# Fitting a minibinder to a sensory transduction regulator

The target, a sensory transduction regulator from Beutenbergiaceae: MRRSDRPGADDDASPDGAGREGARAPVGPASDAPAASTPDVEAGAVTDTGETVPADEIVLPVTRDRIAASLHRRGYRYLVDERGDLCGLWAYRFFSFAVVRDQVLQVRGRWSRQGSIERLWEILAFTDGWNRERRHPKCYVRVHDDGRVHVLTEVSLPVRTGLSDTQIDHHLAVGLAGGGLVFDALDELYPDPALSQDPS

The starting binder, an 80-residue helical design: DIFDELVEKIKNAKTEEEYEKYKKQYIDAALDYFRKEENIPATKEQVERTFNLASQLYHLFRKNFANFFEFMLYIILQIQ

This is the structural model for those sequences.
């Protein structure tokens, strides 16, 4: 195995988790207490026609905090990487969630394992076949300098005009489920040696 | 502690044989720690997989964790 398997070689371990984000809910449990003598305006938005829109259907700019709230509503734990993107692990599969240039919400996945150069053609045939026959997710490979071949998935949604919370929840679910289907298919083609009794 | 010491030996390994030796020691120590001190029913295969993933990703999360072992612990808990 190559340099990539070294645990943070030469990296300085930063002090404690003072900068750890994402483990906390931004708001407490749904507050029953004051169903509020307050005006109903915050419970929903009023349209030009005077119609009230439920709060989770209000279209707003897509921000990291709203994506984090969506993950939290699903009970998912997440990390924030050094670029500010939300990340998490699902069955050793690495997913990230980002808004690129305020234009596109991307859910990207990475397969729990890696291929080798010797299998690159087979892996490319798999990803090309998936992309021809399926609308989502987009699959692709990344070949690294040390010969590792990562398989990645992406579901992208234009968000310049914003999304409702319901739309964010749906898009994240599609990205996670879609990535899962791709990676399940890869695990069928290439059985995971970490889950078998037969070491390689 | 033992984990920090082994990480330094792994980082400074000069041959593939030294690297694999210290990696094995780390994985065995981590497996023992998870089972005995954290009551995590991890398998050796899971701990090795966790080490490999942590090695690839730790550079993205150095500010989130006090050290490499804490990232290992985070990962192993997510897959339970």

In the starting complex, the binder's helix 3, helix 4 and connecting loop lie against target strand residues Leu79, Leu89 and Phe94 and the neighboring Tyr92. Helix 3 also reaches target Arg110, Arg113 and Asp192, while the target's N-terminal loop, around Asp5 to Pro7, meets several binder helices.

Every structure and binding outcome here is computed, and none is measured. Each mutant is made from the incumbent, the best binder so far, and compared with it.

## Helix 3 and its neighbors

Is E16Y+R49W+F61K harmful or helpful? Very harmful, the prediction says, and no reliable complex emerges. Binder Arg49 had a salt bridge to target Asp192, and binder Phe61 nestled among target Leu79, Cys87 and Phe94. Losing that charge or putting lysine in that greasy pocket could each be costly. Binder Glu16 had no lasting contact.

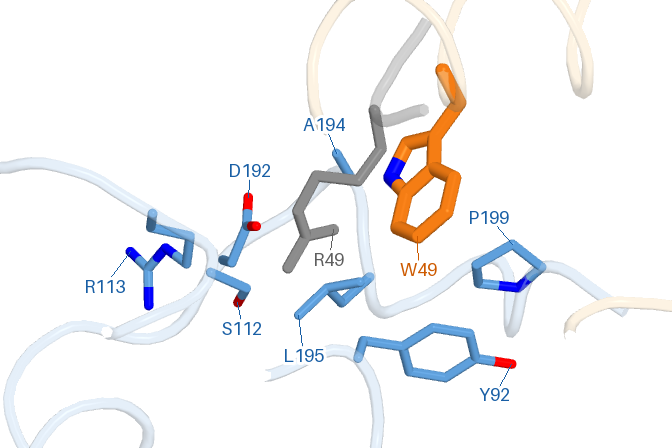
R49W near target Tyr92, Arg113 and Asp192, with the old side chain gray, the new one orange and target residues blue. Each close-up shows one of several predicted models, with close polar atoms joined by dashes; the discussion ignores those that don't recur across predictions.

Is the interaction likely to be reinforced by E45G? Yes, likely reinforced, and this mutant becomes the incumbent. The glutamate, on helix 3, lay against target Pro193 and Ala194 and hydrogen-bonded to the latter's backbone, whereas glycine only grazes that region. Fewer contacts don't explain a gain, though removing a negative charge near target Asp192 may help.

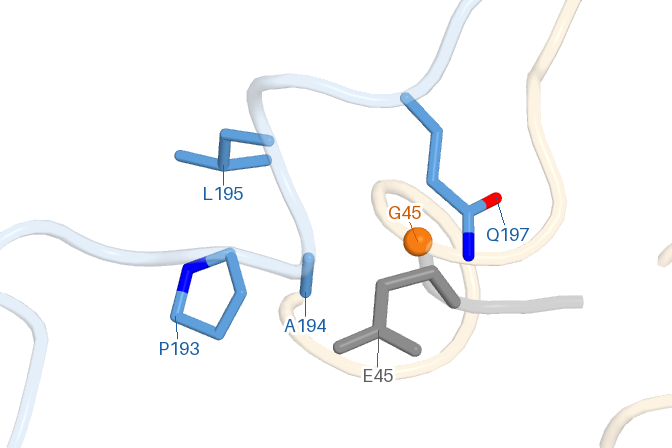
E45G beside target Pro193, Ala194, Leu195 and Gln197.

Consider L57I+F71H+I75A. Does it raise, lower or preserve binding? It lowers predicted binding sharply, leaving no trustworthy pose. Binder Leu57 rested on target Phe94 and binder Ile75 on target Leu89 and Tyr92, while binder Phe71 skimmed target Leu79. Reshaping, polarizing and shrinking these side chains together plausibly dismantles the hydrophobic face.

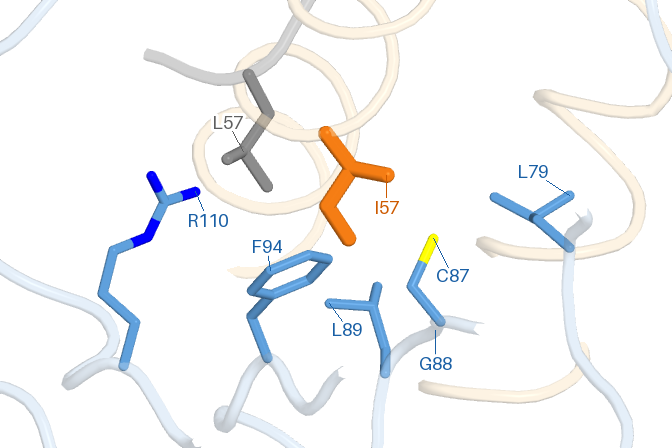
L57I near target Leu89, Phe94 and Arg110.

## Around target Leu79 and the N-terminal loop

Should we expect F71Y to leave binding intact, or change it? Expect a change for the worse. Both rings, on helix 4, only brush target Leu79, so contacts say little. The added hydroxyl may be unwelcome in nonpolar surroundings.

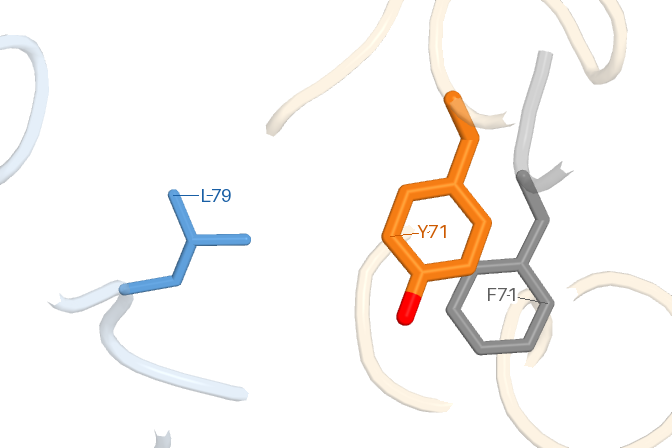
F71Y beside target Leu79.

Does H59Y+I75W bind less or more avidly than the incumbent? Less avidly, by prediction. Binder position 59 trades target Asp10 for Ala13, and the tryptophan leaves target Tyr92 to lie on Leu79, Gly88 and Leu89. The binder shifts, losing the hydrogen bonds from its Thr50 and Gln46 backbone to target Tyr92. Tryptophan's bulk is a plausible but untested cause.

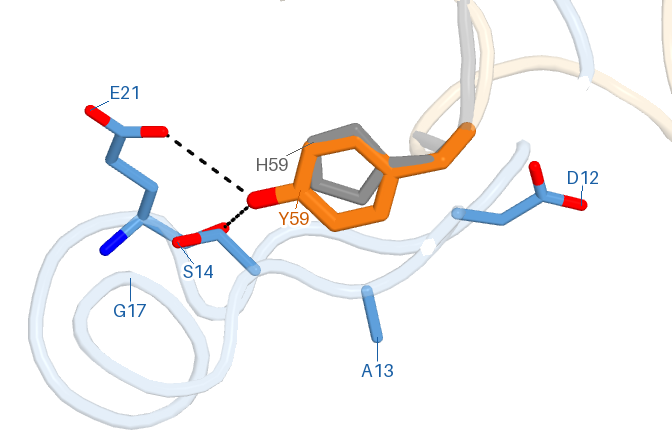
H59Y near target Asp12, Ala13 and Ser14, with the old binder overlaid on the new pose.

Is K11G+F51Y+L53G harmful or helpful? Harmful, going by the model. Binder Gly11 keeps the backbone hydrogen bond to target Arg6, and binder Tyr51 stays on target Pro7 while adding a bond to the Asp5 backbone. But binder Gly53 abandons target Leu89 and Tyr92, the pose moves, and binder Thr50 loses its hydrogen bond. Glycine probably leaves a cavity and may loosen helix 3.

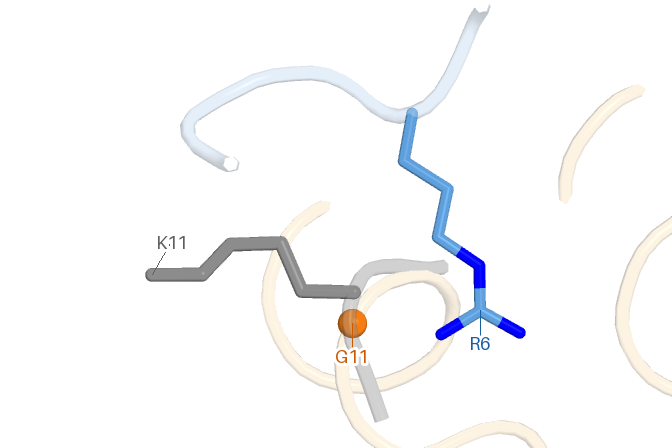
K11G beside target Arg6, with the old binder overlaid on the new pose.

Is F65H likely to reinforce the interaction? No, it likely undermines it. In the binder's connecting loop, phenylalanine sat against target Leu79, which histidine hardly reaches. A smaller, more polar ring seems a poorer cover for leucine.

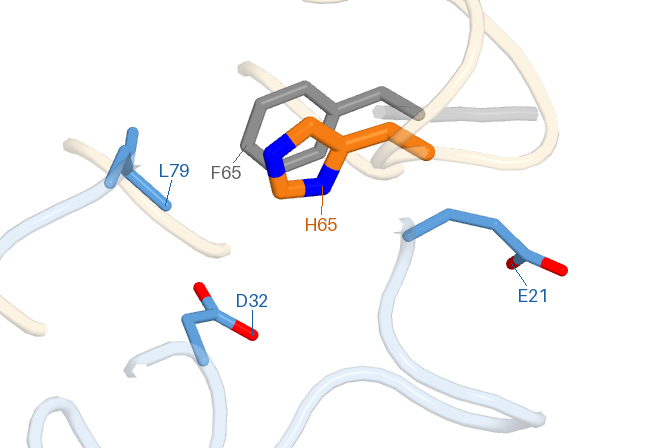
F65H near target Leu79, Glu21 and Asp32.

Consider S55F. Does binding rise, fall or hold? The computed binding falls. This helix 3 serine hydrogen-bonded to the backbone of target Asp5 and tucked against Asp5 and Arg6. Phenylalanine finds no stable partner and the binder shifts, suggesting that the spot suits a small hydrogen-bonding side chain.

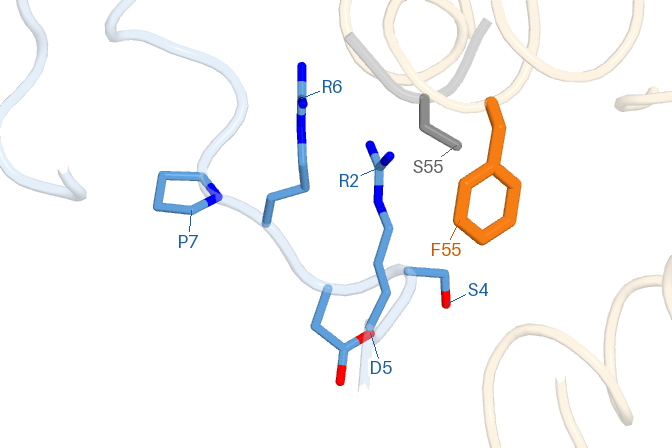
S55F beside target Asp5, Arg6 and Pro7.

## Target Tyr92 and the binder's connecting loop

Should we expect K11Y+R49N to leave binding intact? No, expect a large change for the worse, with no dependable pose. Binder Lys11 bonded to target Arg6 through its backbone, which tyrosine could also offer. Asparagine, however, has neither the charge nor the reach that binder Arg49 brought to target Asp192, making it the likelier problem.

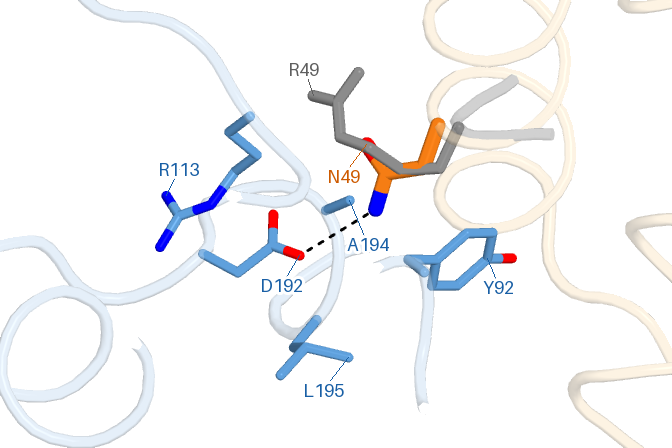
R49N near target Tyr92, Arg113 and Asp192.

Is N64E+F68L a less or more avid binder? More avid, in the prediction, so both mutations join the incumbent. Binder position 64 gives up a hydrogen bond to the backbone of target Val80 and touches Gly19 instead. Binder Leu68 lies on target Pro7, as phenylalanine did. The pose adjusts and binder Arg49 regains target Ala194, but none of this clearly accounts for the gain.

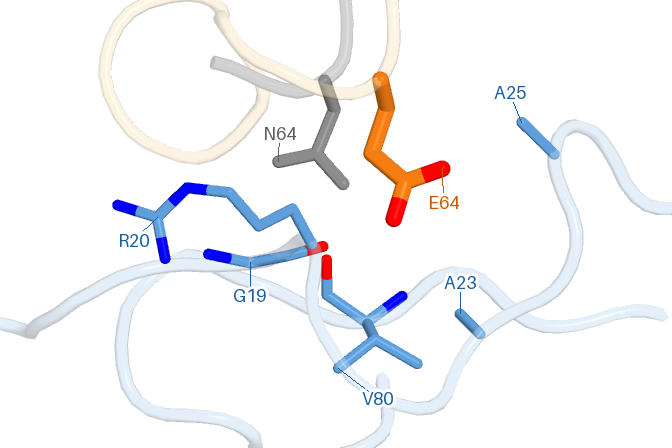
N64E near target Gly19, Arg20 and Val80.

Is T50F harmful or helpful? It is predicted to be severely harmful. The helix 3 threonine hydrogen-bonded to target Tyr92, whereas phenylalanine can only lean on it. Binder Gln46 and Arg49 lose their hold on that tyrosine too, so the large ring appears to disrupt a whole cluster of interactions.

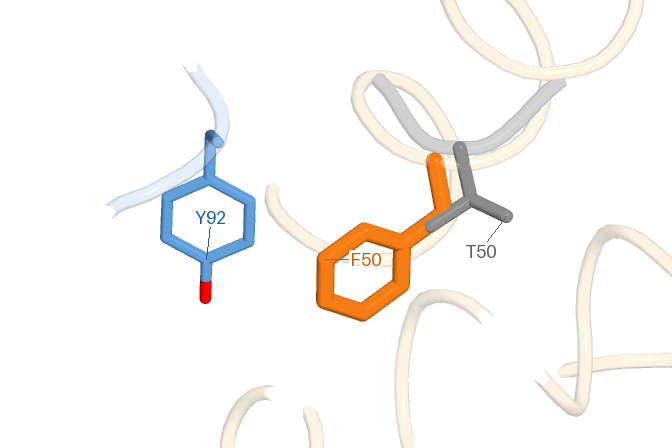
T50F beside target Tyr92.

Is the interaction likely to be reinforced by L53V+L57Y+L68F? Yes, likely reinforced, and this is the new incumbent. Binder Val53 still covers target Leu89 and Tyr92, and the restored Phe68 still meets target Pro7. Binder Leu57 rested on target Phe94, while tyrosine spans Leu89, Phe94 and Arg110 and hydrogen-bonds to the arginine. A ring with a polar tip suits this boundary between grease and charge, though the mutations share the credit. In the shifted pose, binder Leu60 reaches target Phe94 and binder Glu64 bonds to the target Val80 backbone.

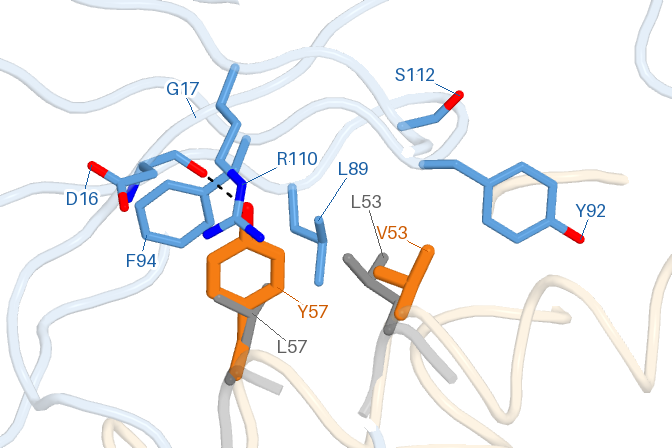
L57Y and L53V near target Leu89, Tyr92, Phe94 and Arg110.

## Helix 1 and the length of helix 3

Consider V7D. Does it raise, lower or preserve binding? It roughly preserves predicted binding, and the incumbent stays. Aspartate drops the helix 1 valine's contact with target Pro7, and binder Glu64 loses its hydrogen bond as the pose moves. Neither interaction seems essential.

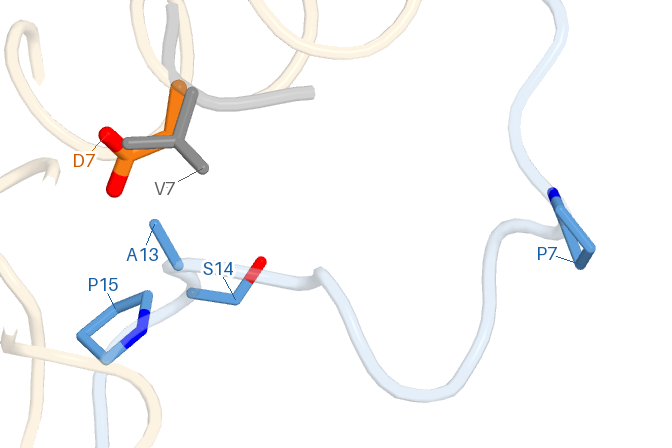
V7D near target Pro7, Ala13 and Pro15.

Should we expect T50I+E64L to change binding? Yes, expect it to become much weaker. Binder Leu64 cannot make the side-chain bond to target Val80, but V7D lost that without evident cost. Suspicion falls on binder Ile50, which touches target Tyr92 without hydrogen-bonding to it. As with T50F, binder Gln46 lets go as well, and binder Arg49 now drifts toward target Asp187.

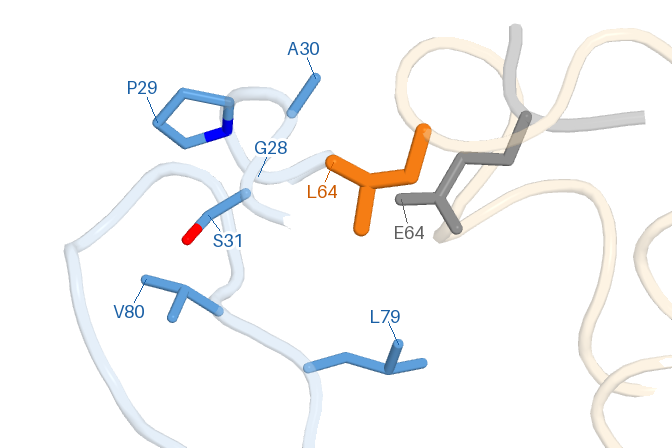
E64L near target Leu79 and Val80.

Does K11L+L60R bind less or more avidly? About equally, as modelled, so neither mutation is kept. Binder Leu11 makes a backbone bond to target Arg6, which the lysine was only grazing. Binder Arg60 retains leucine's contact with target Phe94 and its backbone bond to Glu82. Its new salt bridge to target Asp81 may be offset by repulsion from Arg83.

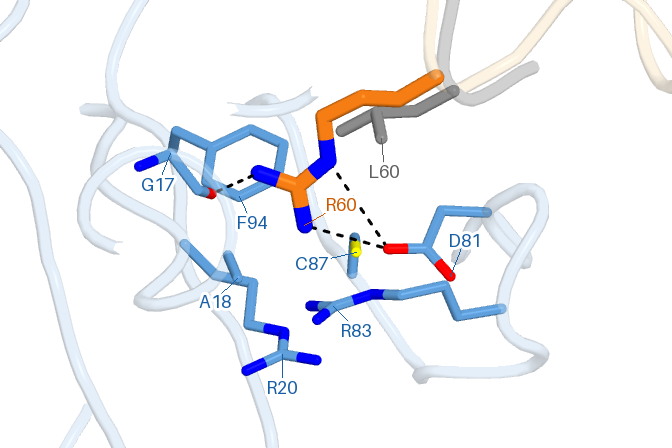
L60R near target Asp81, Arg83 and Phe94.

Is R35H+L60I+Q78E harmful or helpful? Harmful, the computation suggests. Binder position 35 had little contact to lose. Binder Ile60 gives up both target Phe94 and the backbone bond to Glu82, perhaps because it branches so near the main chain. Binder Glu78 lacks the amide donor that glutamine could offer the target Leu89 backbone, and that bond disappears. Either loss could matter.

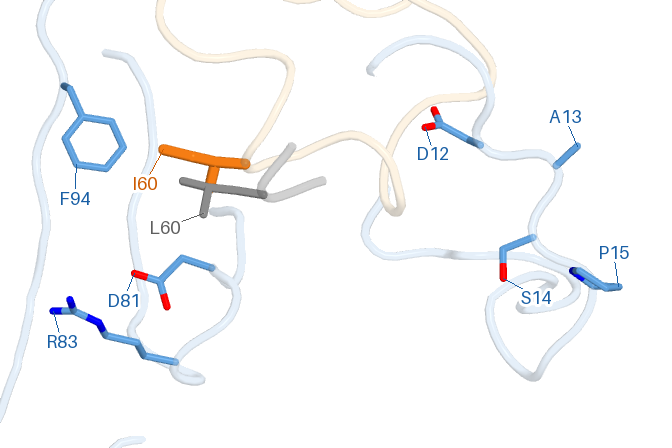
L60I near target Asp81, Arg83 and Phe94.

Is K11R+R49Q likely to reinforce the interaction? No, it likely undermines it badly. Binder Arg11 picks up a hydrogen bond to the target Gly8 backbone. Binder Gln49 still touches target Tyr92 but, being neutral, forfeits the salt bridge to Asp192, and the pose shifts. The missing charge is the more probable cause.

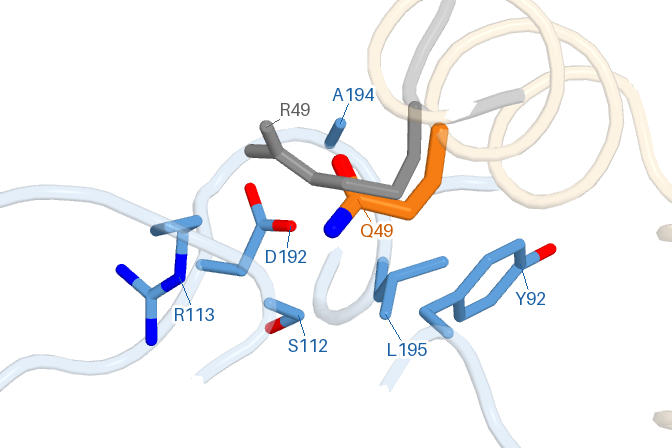
R49Q near target Tyr92, Arg113 and Asp192.

Consider R49F. Does it raise, lower or preserve binding? It lowers computed binding steeply. Phenylalanine fits against target Tyr92, Ser112, Arg113 and Leu195, but the salt bridge to Asp192 is gone and the binder moves. This single mutation shows that the model depends on the arginine, probably for its charge, even with target Arg113 close by.

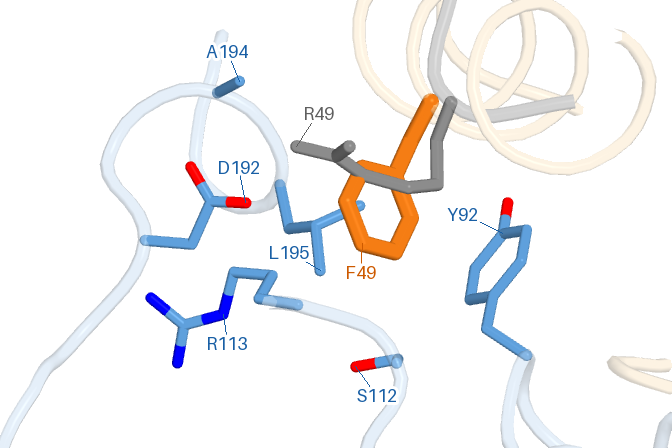
R49F near target Tyr92, Arg113, Asp192 and Leu195.

## What the target wants

The best design carries E45G+L53V+L57Y+N64E and is predicted to bind far better than the start, with a confidently modelled interface.

Its sequence: DIFDELVEKIKNAKTEEEYEKYKKQYIDAALDYFRKEENIPATKGQVERTFNVASQYYHLFRKEFANFFEFMLYIILQIQ

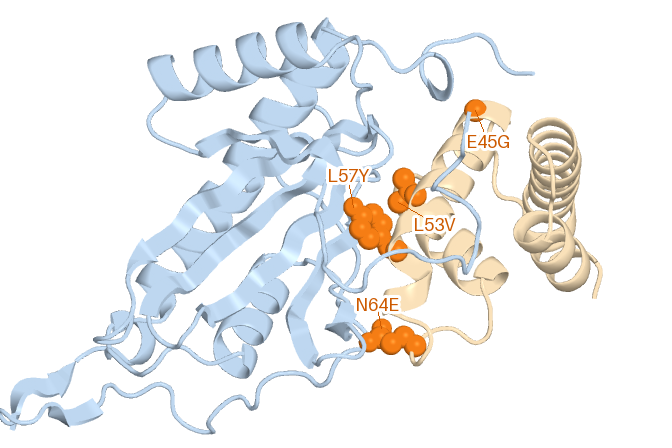
The final complex, with the target pale blue, the binder pale orange and side chains that differ from the start as orange spheres.

The predictions favor two polar anchors on binder helix 3: Arg49, paired with target Asp192, and Thr50, hydrogen-bonded to target Tyr92. Every mutant replacing either fares far worse.

Beside them, the models favor a continuous hydrophobic face, with binder Val53 and Ile75 on target Leu89 and Tyr92, Phe61 in the Leu79, Cys87 and Phe94 pocket, and Phe65 on Leu79. Binder Tyr57 links that face to target Arg110. At the binder's edges, the favored design has glycine at 45, a small serine at 55 and glutamate at 64, while position 7 tolerates aspartate and position 60 appears to accept leucine or arginine.

The predictions argue against nonpolar replacements at binder 50, an uncharged residue at 49, a bulky ring at 55 and more polar rings at 65 or 71. Less certainly, since they come only in combinations, they disfavor glycine at 53, lysine at 61, and alanine or tryptophan at 75.